# Reshaping a nanobody against a biotin carboxyl carrier protein

A surface that mixes strands, proline-rich loops and nonpolar side chains poses two chemical problems: a binder must cover the greasy patches, and it must supply hydrogen-bond partners for any polar groups it buries. Here a nanobody faced such a site on the biotin carboxyl carrier protein subunit of an actinomycete acetyl-CoA carboxylase. All structures and outcomes were computed, and only experiments could confirm them.

Target: PLAPLAAALADASTRAGRFGGWRNLPSQPQVKRYAMAGEEHEVRYHHTRTGLTADGVRVVHADAERVVLETDGVRRRFDIARHGDRIHVNATALTALPRFPDPTTQHAPGSLLAPMPGTVVRVAEGLTEGATVQAGQPLLWLEAMKMEHRITAPSTGTLAELNAVPGQQVTVGSLLAVVQAT

Starting nanobody: QVQLQESGGGLVQPGGSLRLSCAASGDISRFNMIGWYRQAPGHQRELVAVKMIYSPPNYTESVKGRFTISRDNARKMVYLQMNSLKPEDTAVYYCNAIYIYRYGGKYGYPEYWGQGTQVTVSS

Folding the sequences together gives this model.
Amino acid sequence: PLAPLAAALADASTRAGRFGGWRNLPSQPQVKRYAMAGEEHEVRYHHTRTGLTADGVRVVHADAERVVLETDGVRRRFDIARHGDRIHVNATALTALPRFPDPTTQHAPGSLLAPMPGTVVRVAEGLTEGATVQAGQPLLWLEAMKMEHRITAPSTGTLAELNAVPGQQVTVGSLLAVVQAT
Amino acid sequence: QVQLQESGGGLVQPGGSLRLSCAASGDISRFNMIGWYRQAPGHQRELVAVKMIYSPPNYTESVKGRFTISRDNARKMVYLQMNSLKPEDTAVYYCNAIYIYRYGGKYGYPEYWGQGTQVTVSS
Repeated sequence: PLAPLAAALADASTRAGRFGGWRNLPSQPQVKRYAMAGEEHEVRYHHTRTGLTADGVRVVHADAERVVLETDGVRRRFDIARHGDRIHVNATALTALPRFPDPTTQHAPGSLLAPMPGTVVRVAEGLTEGATVQAGQPLLWLEAMKMEHRITAPSTGTLAELNAVPGQQVTVGSLLAVVQAT
Repeated sequence: QVQLQESGGGLVQPGGSLRLSCAASGDISRFNMIGWYRQAPGHQRELVAVKMIYSPPNYTESVKGRFTISRDNARKMVYLQMNSLKPEDTAVYYCNAIYIYRYGGKYGYPEYWGQGTQVTVSS
């Protein structure tokens, strides 16, 4: 879908000249993210000497209120209206996502997610689902970056889930445990 | 996008101290992991210090007791206090951060690196 790219180019156009010929990253794309129809869209574009560009399209026109893109010989017009973080591109509603998503809105309360790839080395002895745990109590150890990292309870409460098993390989975002605060 | 920029490196005699600073262009209170890495000529980049969201700070064995990672969220700064420096601590030091987010049922984990600051320990 082209609507997120159009929104990004319109936003970039409002910033034209702000950097006065800034070229510190001429070969690196600018990246913006939008929520559209319940999904996250990441779009990439470049500032070049001749204007804004993006892969797979020709940017015919871009300003704060209108973007015209050409693909496969077809020009498409996108009318943009912005109200804070809410952006309408023609009839499509988008939400601009912050540069840093708020971590507290990403994690269900009490969920312990693996912060990096690694291996579960061990789980605390005597730890069972349903047990009471104290804030800061060690729950498991994760080997990553050639170190063992002690993972602790974020709050006092009930260990509702214990998904980590010694020897288990995990990826970023793997659910290790859930502590329901009391 | 977050930009990280290190400063505070330099030339120091063995036994001396330096404090490295890493300025972030965005809110750092919400990083899932912040850390310092170093790379000496001819060697692989190695982790020096890390603070993960649900863990106490952790350090590679060769710097434990001598280095301390810390941060000042209001100033958007990450620090590495380096005491009792040794010639083997000579390296380019890099600030690193990882942010994990979930939106629409998917996880993203952008990783940010600074450009590095040189630390040289010699007499």

Numbering is sequential along each chain, with no antibody scheme. The nanobody's CDR2 initially lay along the target strand spanning M147 to T152, while CDR3 reached the target's L97 to Q106 loop, L113 and V172. Each mutant was made from, and compared with, the best sequence so far, called the working design.

## S55D and I98L

This mutant was far inferior by the score and was discarded. In CDR2, S55 had hydrogen-bonded to the backbone of target R150; in CDR3, I98 had only grazed target P115. The mutant could not be docked reliably, leaving the role of each replacement unclear.

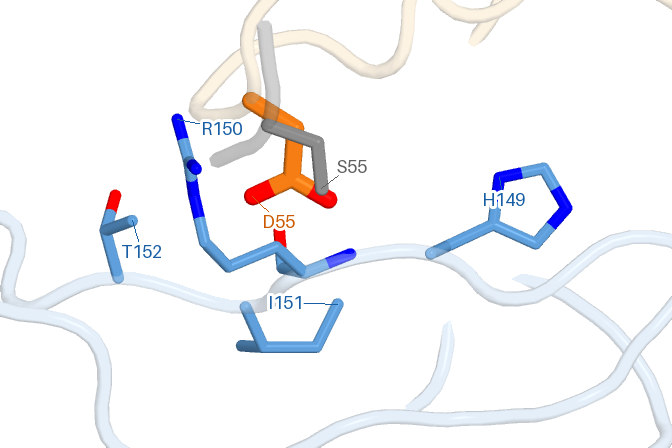
S55D is laid onto the earlier pose beside target H149 to T152, with the old side chain gray, the new one orange and target residues blue. The close-ups each come from a single predicted structure, whose polar contacts are dashed; some don't hold up in repeat predictions, and the text doesn't count them.

## F31W and P110Y

The score rated this pair superior, and it became the working design. The pose shifted, and CDR1 position 31 lost its packing on target F100. In CDR3, Y110 packed on target R99, where proline had made no steady contact. An aromatic ring can lie favorably against arginine, but neither replacement could be credited alone.

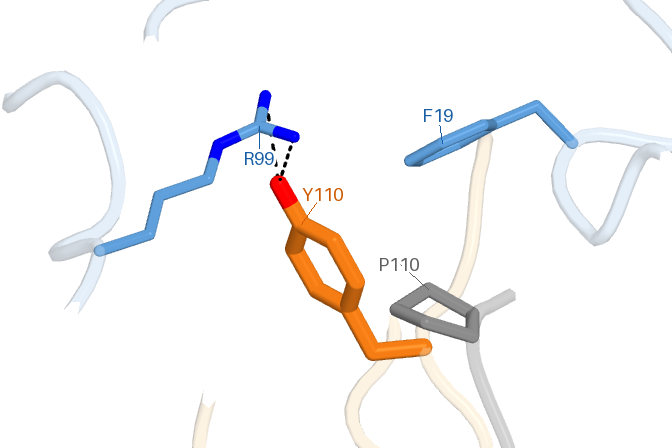
P110Y is shown near target F19 and R99, with the old binder laid onto the new pose.

## N32Y and Y54R

Together these proved far inferior by the score, with no dependable pose. N32 in CDR1 had lightly touched target H107 and P115. Y54 in CDR2 had packed on target L112 and P154 and hydrogen-bonded to T152. Charged arginine may have suited that nonpolar patch poorly, although a bulky tyrosine at 32 could also have clashed.

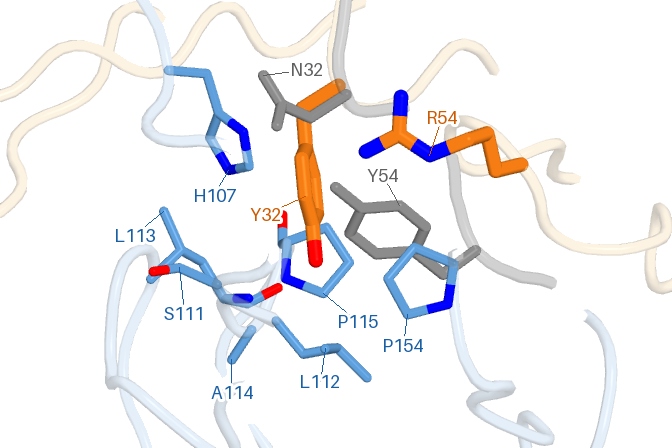
Y54R and N32Y are laid onto the earlier pose near target H107, L112, P115 and P154.

## M52Q

By the score, this single CDR2 replacement was far inferior. M52 had packed against target P115, M116 and H149, whereas the mutant found no credible placement. Glutamine is similar in length to methionine, so the likely problem was burying a polar amide in largely nonpolar surroundings.

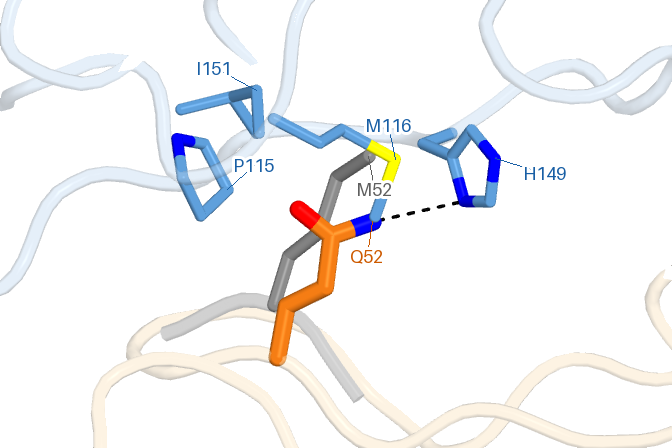
M52Q is shown among target P115, M116, H149 and I151.

## I98L and K106L

This CDR3 mutant scored as inferior. L98 packed on target V172, which isoleucine had only brushed, while position 106 made no steady contact before or after. However, the pose shifted and the binder's M52 lost its packing on target M116. The local gain may have cost a more useful contact.

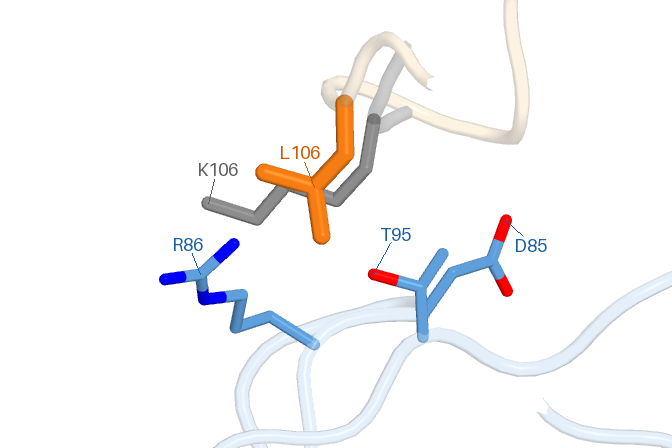
K106L is shown near target D85, R86 and T95, with the old binder laid onto the new pose.

## Y54G and S55G

The double glycine mutant came out far inferior by the score. In a shifted pose, G54 kept one backbone hydrogen bond to target T152 but lost the backbone-to-backbone bond and the packing on L112 and P154. G55 lost the bond to target R150 and merely grazed T152. Missing side chains and a floppier CDR2 probably both contributed.

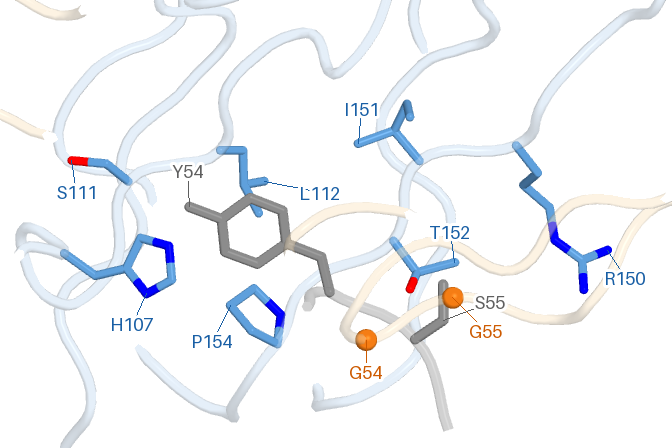
Y54G and S55G are shown near target L112, R150, T152 and P154.

## S55R and Y59F

The score placed this CDR2 pair far below the working design, and no trustworthy pose emerged. S55 had bonded to the backbone of target R150, while Y59 had only skimmed target M147. A long, positive side chain beside the target's arginine was a plausible cause, though Y59F was not tested separately.

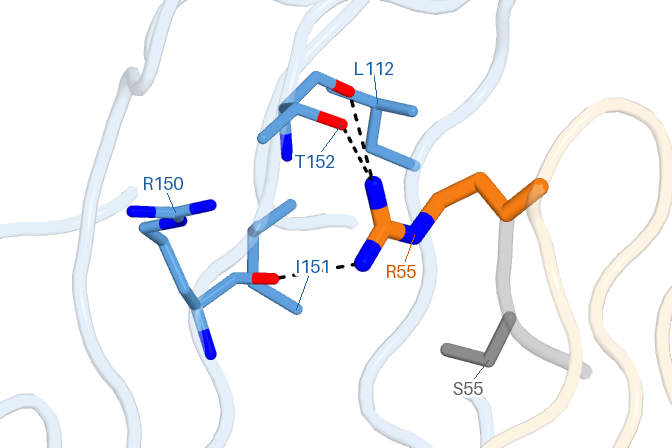
S55R is shown beside target L112, R150, I151 and T152.

## S55D

On its own, this replacement was inferior by the score. D55 gave up the bond to target R150, packing instead on I151 and hydrogen-bonding to T152. The binder shifted, and its R30 gained packing on target P103, but Y54 lost its backbone-to-backbone bond with T152. The new contacts apparently did not repay the disturbed strand pairing.

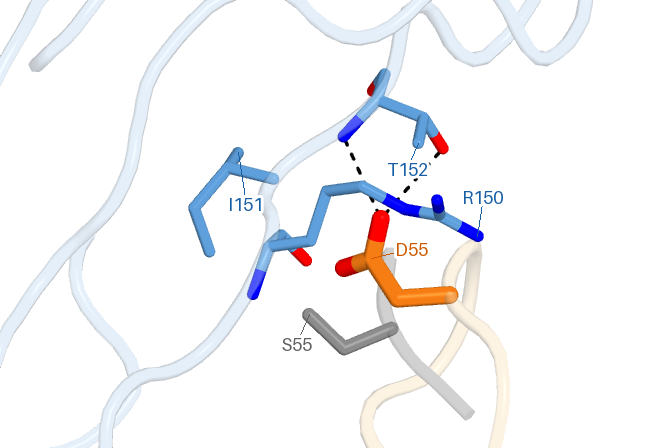
S55D is shown against target R150, I151 and T152.

## R30H and G104M

This mutant scored about level with the working design and was not kept. Although the pose moved, CDR1 position 30 stayed peripheral: arginine had grazed target Q106, and histidine grazed P103 and Q106. CDR3 position 104 had no steady contact as either residue, so little was apparently at stake.

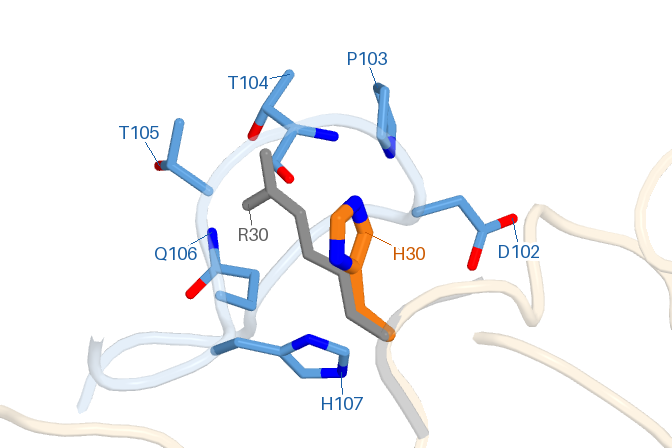
R30H is shown near target D102 to H107, with the old binder laid onto the new pose.

## Y107H

The score was essentially unchanged, and tyrosine was retained. This CDR3 residue had packed on target L113; after a shift in pose, histidine hydrogen-bonded to the backbone of target V172 and packed on G173. The two arrangements seemed to be of similar value.

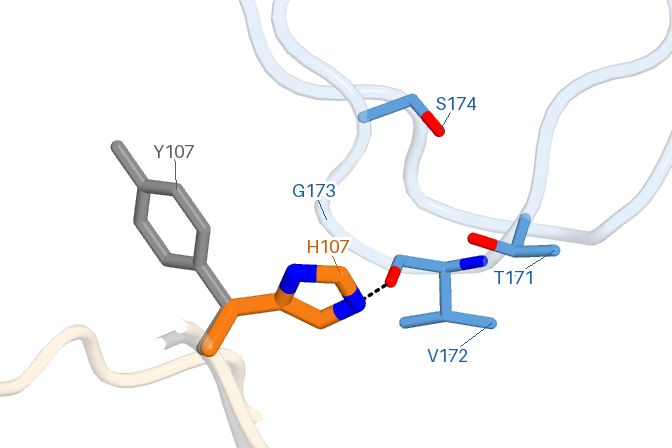
Y107H is shown near target T171 to S174, with the old binder laid onto the new pose.

## M33D and I100T

These replacements gave a mutant far inferior by the score, with no reliable docking. M33 in CDR1 had packed on target M116, and I100 in CDR3 on target L113, V172 and G173. Both changes put polar groups against nonpolar surface, and either could have been responsible.

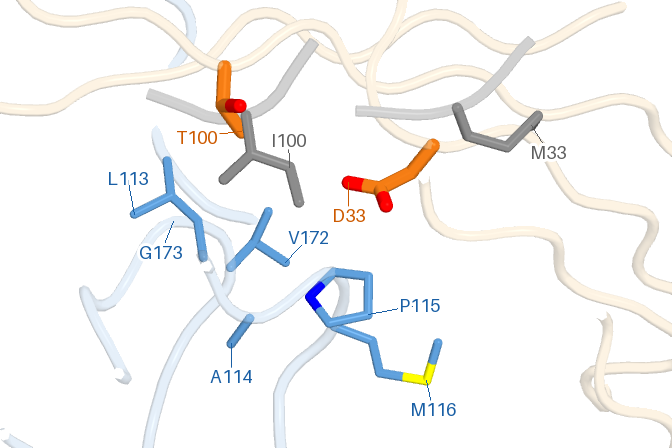
I100T and M33D are shown near target L113, P115, M116, V172 and G173.

## G108I

Isoleucine at this CDR3 position was inferior by the score. Neither residue touched the target steadily, so contacts did not explain the loss. The pose shifted, perhaps because the loop needed a backbone conformation that glycine adopts more easily.

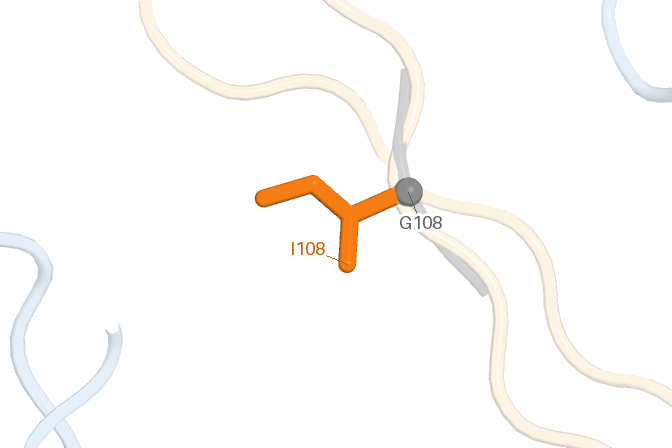
G108I is shown with the old binder laid onto the new pose and no target residue close enough to draw.

## Y110F

The score barely distinguished this mutant from the working design, which kept its tyrosine. Without the hydroxyl, the pose shifted and the CDR3 ring no longer packed on target R99. That contact therefore seemed dispensable, and an uncertain explanation for the earlier gain from F31W and P110Y.

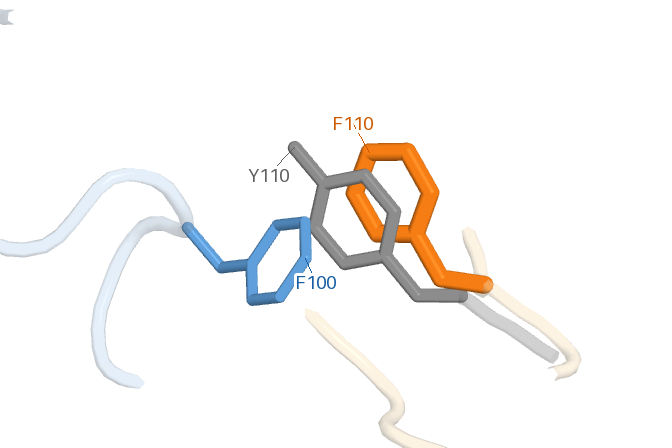
Y110F is shown near target F100, with the old binder laid onto the new pose.

## I98V

Valine was superior by the score and was carried forward. Like isoleucine, it only brushed target P115 and V172, but the binder's M33 gained packing on P115. Trimming one carbon from this CDR3 residue while keeping its beta branch, which leucine lacks, may have let its neighbors settle closer.

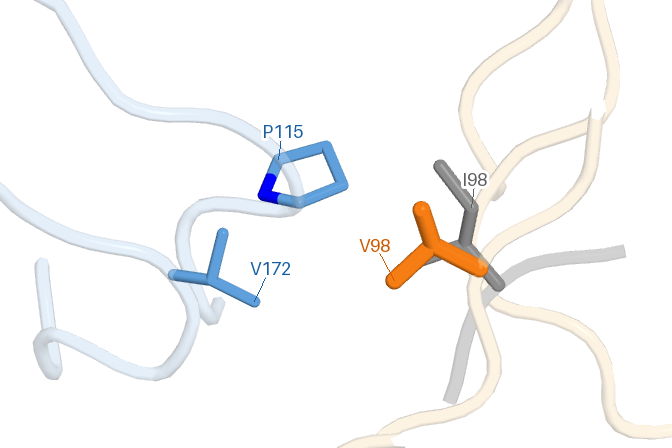
I98V is shown near target P115 and V172.

## M33A and I53E

This pair also proved superior by the score and entered the working design. The pose shifted, with A33 in CDR1 keeping the packing on target P115 but losing that on M116. CDR2 position 53 made no steady contact as either residue. Alanine may have allowed a closer fit while staying nonpolar, unlike the aspartate tried earlier, but its effect could not be separated from that of I53E.

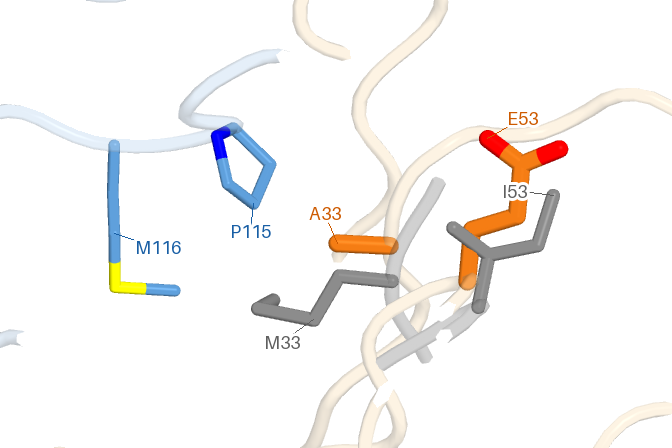
M33A and I53E are shown near target P115 and M116.

## The resulting design

The best design carried F31W, M33A, I53E, I98V and P110Y. It was far superior to the start by the score, although its predicted interface was only moderately confident.

Final nanobody: QVQLQESGGGLVQPGGSLRLSCAASGDISRWNAIGWYRQAPGHQRELVAVKMEYSPPNYTESVKGRFTISRDNARKMVYLQMNSLKPEDTAVYYCNAVYIYRYGGKYGYYEYWGQGTQVTVSS

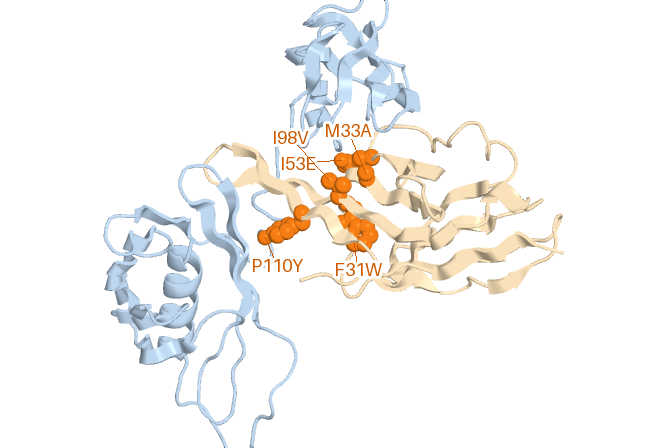
The final complex is shown with the target pale blue, the binder pale orange and the changed side chains as orange spheres.

## What this target wants from a binder

The predictions favored nonpolar cover for target P115, M116, M145 and M147, supplied collectively by the binder's A33, L47, V50 and M52. Methionine at 52 had the clearest support. Along the target strand, they favored an aromatic Y54 against L112 and P154, with its backbone paired to T152, and a small S55 bonded to the R150 backbone. The binder's N58 added hydrogen bonds to target E148 and H149.

In CDR3, the modelled interface placed hydrophobic I100 on target L113, V172 and G173, beside a compact V98. Tyrosines 99, 101 and 103 covered the target's proline-rich loop, and Y110 bonded to the backbone of its P98 and R99. Position 107 tolerated histidine, and 110 phenylalanine.

The predictions argued against a polar amide at 52, aspartate at 55 and isoleucine in place of G108. Less directly, since these came in pairs, they disfavored arginine or glycine at 54 and 55, leucine at 98, aspartate at 33 and threonine at 100.